# Changing a minibinder against a transglycosylase SLT domain-containing protein

The target, from Enterobacterales: MFRSVTFLALLLSSGLSHAYCFKEAGKAMQIDPLLLLAISIQESRLKSEAIGVNRNSQNQIVSMDYGLMQINSKNLEKIFSNFGINRSILLNQPCINVYAGAYILRDNFNKWGENWWSVGAYNAGVKKSSVQQAKREKYSHQVREIYMNLIRLDKEGKIDW

The starting minibinder, 63 residues long: MRERLERLVREEGGPEGPYKAIFFMFAEAARAGRFDELVRDPEFRRLAREYSERAREELRRER

The site is mostly helical, with a nonpolar patch formed by target M29, F80, F83, I85, I89, I96, Y99, A100 and Y103. Binder helix 2 lies across this patch, while helices 3 and 4 gather around target F83 and helix 4 continues toward target Q93.

All structures and binding effects here are computational estimates that only experiments could confirm. Each variant is made from and compared with the reference, the best design so far, which is initially the starting design.

## Y19L

What happens when leucine replaces binder Y19?

Predicted affinity falls sharply. The tyrosine rests against target I85, I89 and I96, whereas the variant cannot be placed reliably on the target. Leucine is nonpolar, but may be too short to span these isoleucines.

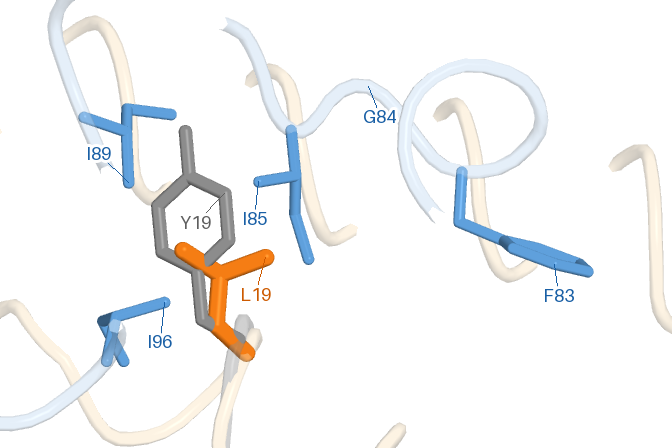
Y19L near target I85, I89 and I96, with the old side chain gray, the new one orange and target residues blue. Here and below, any dashes link polar atoms that lie close in one sampled model; some don't hold up in repeat predictions, and the text doesn't count them.

## F23G

How does glycine fare at binder position 23?

It makes a far poorer predicted binder. F23 sits among target M29, F80, I85, Y99, A100 and Y103, and without it no convincing complex emerges. Glycine probably leaves this hydrophobic space empty and may loosen helix 2.

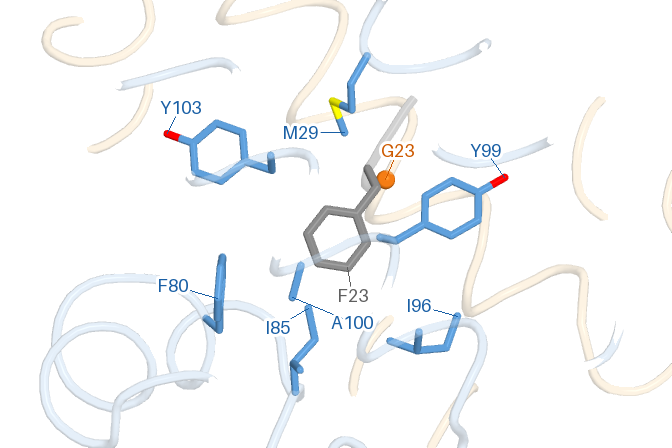
F23G amid target M29, F80, I85, Y99 and Y103.

## K20L + F23I + R56V

What do three aliphatic substitutions do?

Computed binding goes down steeply, and the binding mode becomes uncertain. The changes remove K20's salt bridge to target E24, the central F23 ring and the arginine touching target I89. Their separate costs are unresolved here.

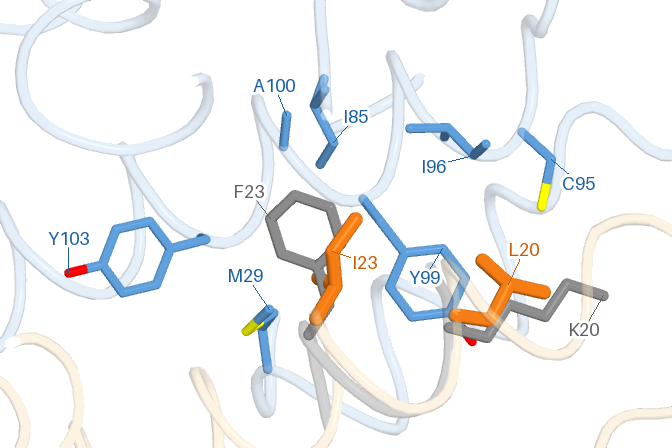
F23I and K20L near target M29, I96, Y99 and Y103.

## F23H + F35W + L59Y

How does a new set of rings compare?

It underperforms badly in silico. In the reference, F23 fills the nonpolar patch, F35 meets target Y103 and L59 meets target Q93; the variant has no dependable placement. Burying polar histidine could be costly, though either enlarged side chain might also interfere.

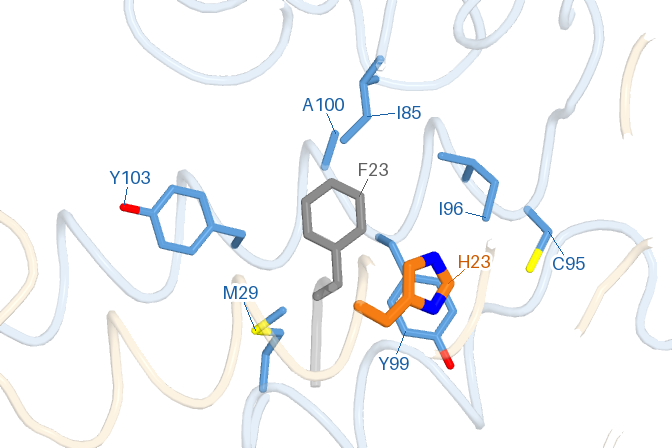
F23H beside target M29, I85, Y99 and Y103.

## K20H + R45W + L59S

What follows when two basic residues become rings and L59 becomes serine?

The combination is expected to reduce affinity greatly. It replaces K20, paired with target E24, along with R45, hydrogen-bonded to target N82, and L59, resting on target Q93. With no trustworthy complex to inspect, no single change can be blamed.

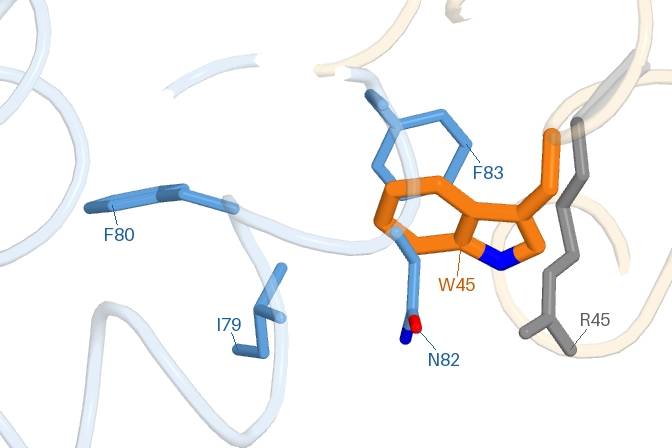
R45W next to target N82 and F83.

## K20V

What does valine alone do at binder position 20?

Predicted affinity falls a long way, leaving the binder's position unsettled. Lysine lays its hydrocarbon stem against target Y99 and offers its charge to target E24. Valine has neither the reach nor the charge and suits helices less well, any of which may matter.

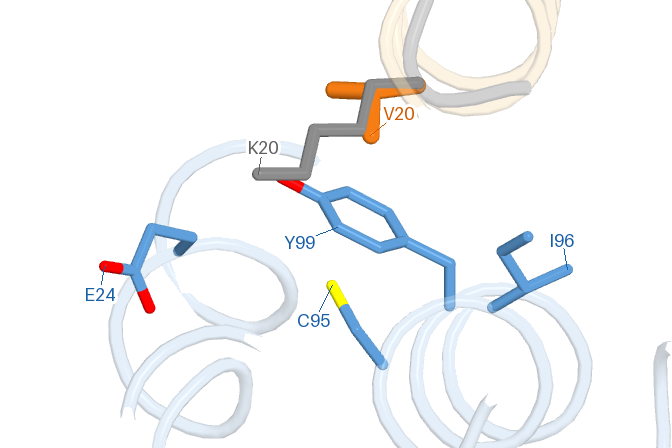
K20V near target E24 and Y99.

## R49A

What comes of trimming binder R49 to alanine?

The variant is a much poorer predicted binder. R49 hydrogen-bonds to the backbone of target S81, which a methyl group cannot do. No reliable complex remains, suggesting that this bond helps position helix 4.

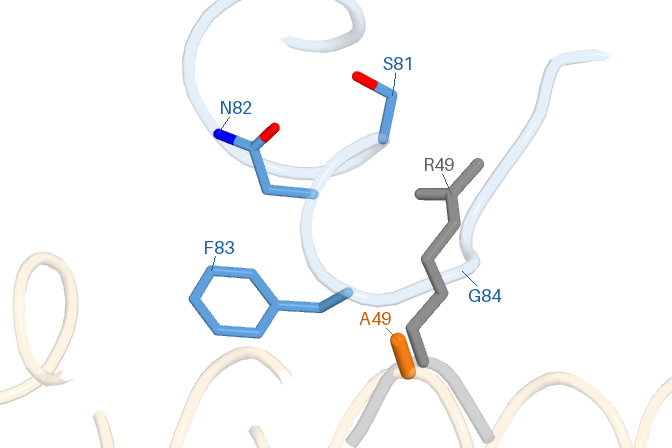
R49A beside target S81 and N82.

## L59A

And what of trimming binder L59?

Computed binding goes down drastically, with no clear docking arrangement. L59, late in helix 4, leans only on target Q93. That modest contact does not readily explain so large a loss.

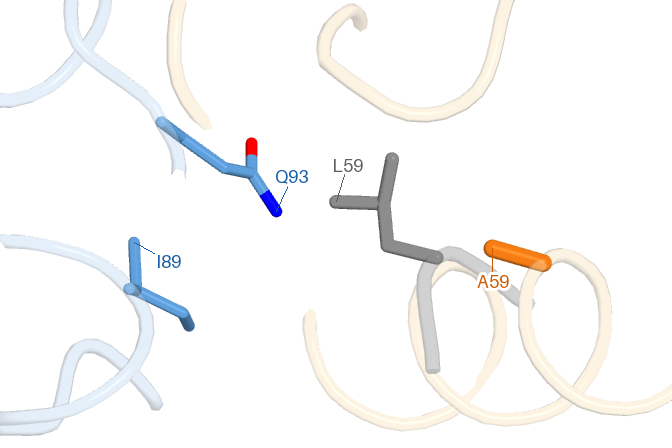
L59A near target I89 and Q93.

## R56V

How does valine on its own fare at binder position 56?

It underperforms in silico by a wide margin. R56 lies against target I89, but the variant finds no convincing fit. Although valine seems a natural partner for isoleucine, its short, branched side chain may reach poorly or strain the helix.

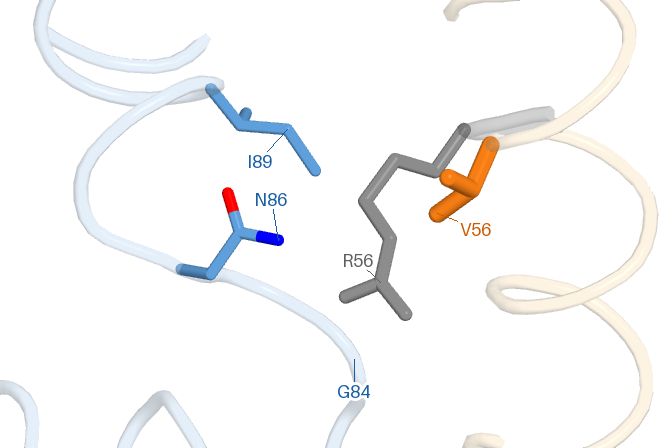
R56V near target N86 and I89.

## R56E

How does glutamate fare at the same position?

Predicted affinity rises sharply, and this variant becomes the reference. E56 keeps the contact with target I89 and adds a hydrogen bond to target N86, although binder R45 loses its bond to target N82. The gain plausibly comes from a side chain that both packs with its stem and accepts a hydrogen bond from the asparagine.

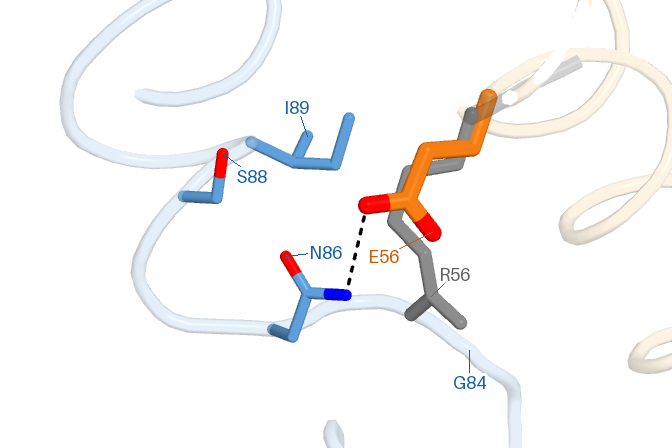
R56E near target N86, S88 and I89.

## E16Y + V39S + E56Y

What do two tyrosines and a serine bring?

They yield a far poorer predicted binder, with no dependable bound structure. In the reference, E16 touches target I96, V39 touches target F83 and E56 bonds to target N86. Losing the E56 carboxylate is one possible cause, but it is not isolated.

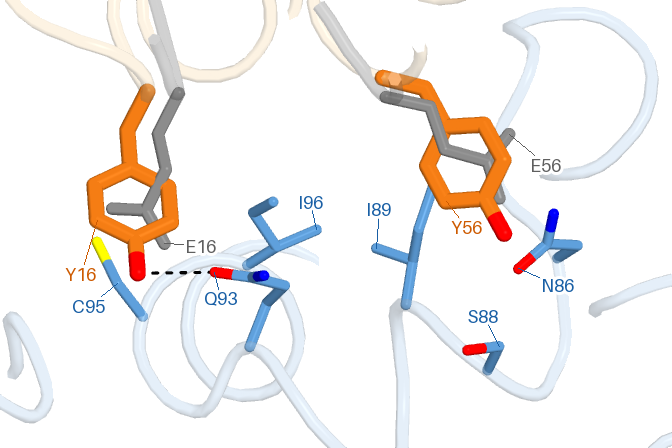
E16Y and E56Y near target N86, I89 and I96.

## K20S + E56N + R63K

What is the effect of three shorter polar side chains?

Computed binding goes down heavily, and the complex is poorly defined. R63 only grazes target N92 and Q93, so suspicion falls more on replacing K20, which lies against target Y99, and E56. Asparagine can hydrogen-bond but may not reach target N86.

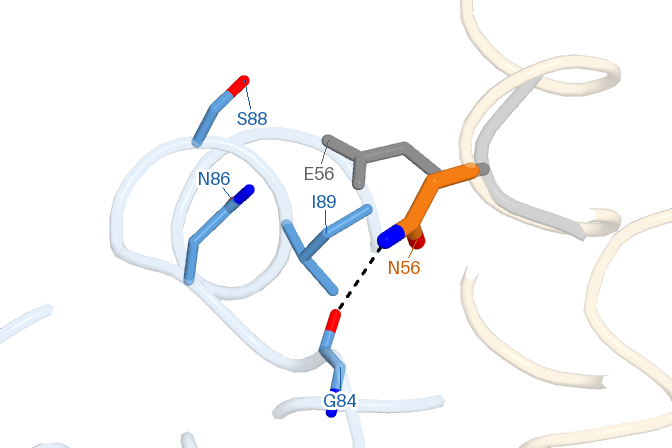
E56N beside target N86 and I89.

## F23L + F24H + R63E

What happens when adjacent phenylalanines and the binder's last residue change together?

Predicted affinity falls. L23 keeps most of the ring's partners but loses target Y103, H24 still meets target A28, and E63 makes no lasting contact. Binder E12 gains a hydrogen bond to target Y99, but helix 4 loses its bond to target N86 and its packing against target N82 and G84. These losses apparently outweigh the gain.

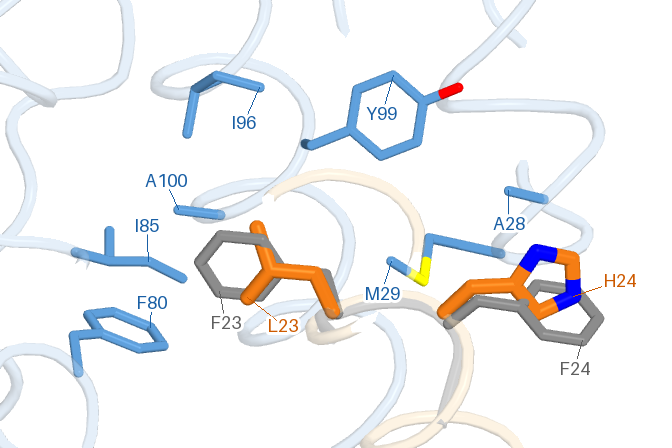
F23L and F24H near target A28, F80, I85 and Y99.

## Y19W + A30K + S52N

How does the binder respond to three larger side chains?

It underperforms severely in silico and cannot be positioned with confidence. Reference Y19 covers the target's isoleucines, S52 hydrogen-bonds to the backbone of target F83, and A30 just brushes target D107 and N110. Crowding at binder position 19 or 52 is possible but unproven.

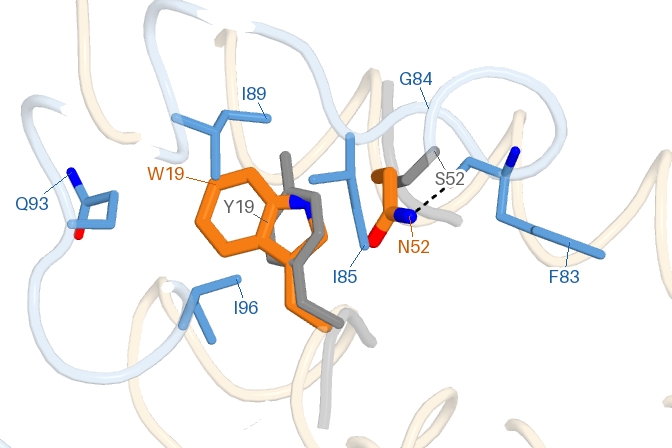
Y19W and S52N near target F83, G84, I85 and I96.

## F24D + F26L + F35L

What results from replacing three binder phenylalanines?

Computed binding is essentially unchanged, so the reference stays. D24 scarcely reaches target A28. L26 keeps target F83 and Y103 but releases I79 and F80, while L35 keeps target Y103 and trades I79 for D107. New contacts may compensate, including binder F23 with target M29 and a hydrogen bond from binder R31 to the target A28 backbone.

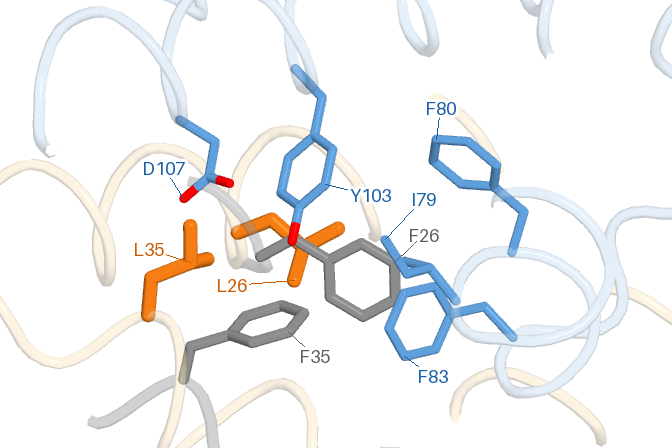
F26L and F35L near target I79, F83, Y103 and D107.

## F35Y

What does adding a hydroxyl to binder F35 do?

The change is expected to reduce affinity. Y35 retains target Y103 but loses target I79 and gains no hydrogen bond across the interface. Leucine also gives up that isoleucine, so the cost may lie more in accommodating the hydroxyl.

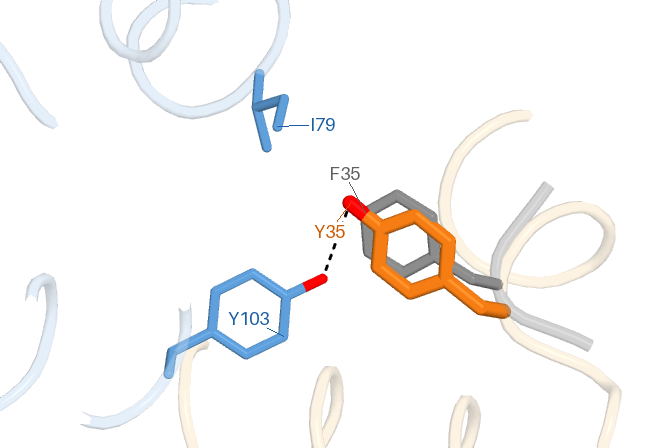
F35Y beside target I79 and Y103.

## A27G + F35L + V39E

How do glycine, leucine and glutamate work together?

The variant outperforms the reference in silico and replaces it. G27 only skims target M29, which alanine packed against. L35 meets target Y103 and D107, and E39 preserves valine's contact with target F83.

Elsewhere, binder F23 regains target M29, and binder A30 packs against target R106 while its backbone hydrogen-bonds to target N110. Binder F24 loses target A28, and F26 loses target I79 and F80. Smaller side chains may let helix 2 settle differently, but no individual change can take the credit.

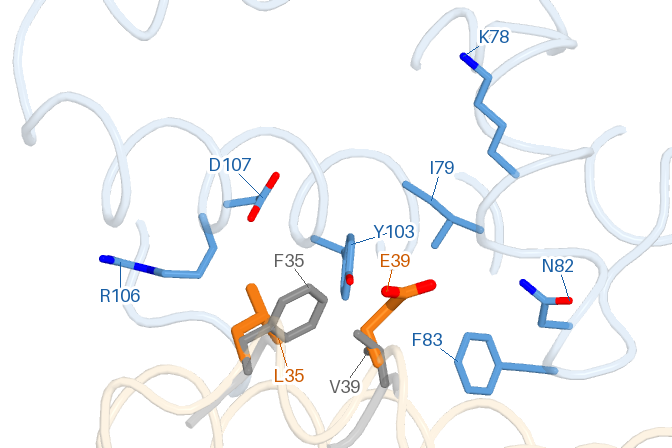
F35L and V39E near target K78, F83, Y103 and D107.

## A27G + F35L + V39E + R56E

The best design overall carries these four changes and is a far better predicted binder than the start.

Its sequence: MRERLERLVREEGGPEGPYKAIFFMFGEAARAGRLDELERDPEFRRLAREYSERAEEELRRER

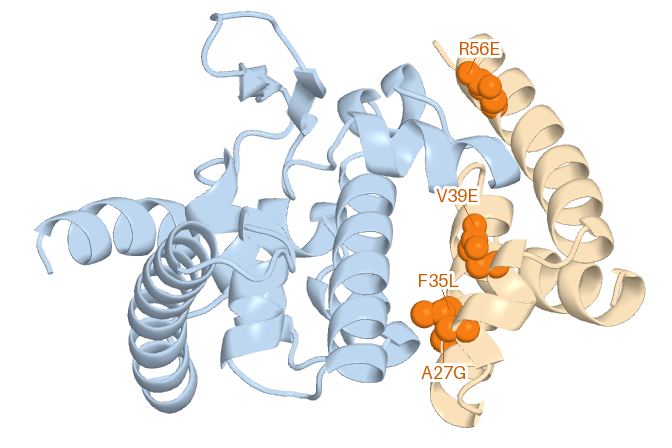
The final complex, with the target pale blue, the binder pale orange and side chains that differ from the start as orange spheres.

## What this target wants from a binder

The predictions favor an aromatic core on binder helix 2, with Y19 across the target's isoleucines and F23 in the nonpolar patch. Beside them, K20 supplies a long side chain against target Y99.

On helix 4 they favor hydrogen-bonding residues: glutamate at 56 for target N86, arginine at 49 for the target S81 backbone and, less directly tested, serine at 52. Binder L59 is worth keeping, though the reason is unclear. Target F83 stays surrounded by binder F26, E39, F44, R45 and A48.

Binder positions 24, 26, 27, 35 and 39 allow more freedom, at least in the combinations tried. The predictions argue against shrinking Y19, K20, F23, R49 or L59, and against valine at 56 or tyrosine at 35.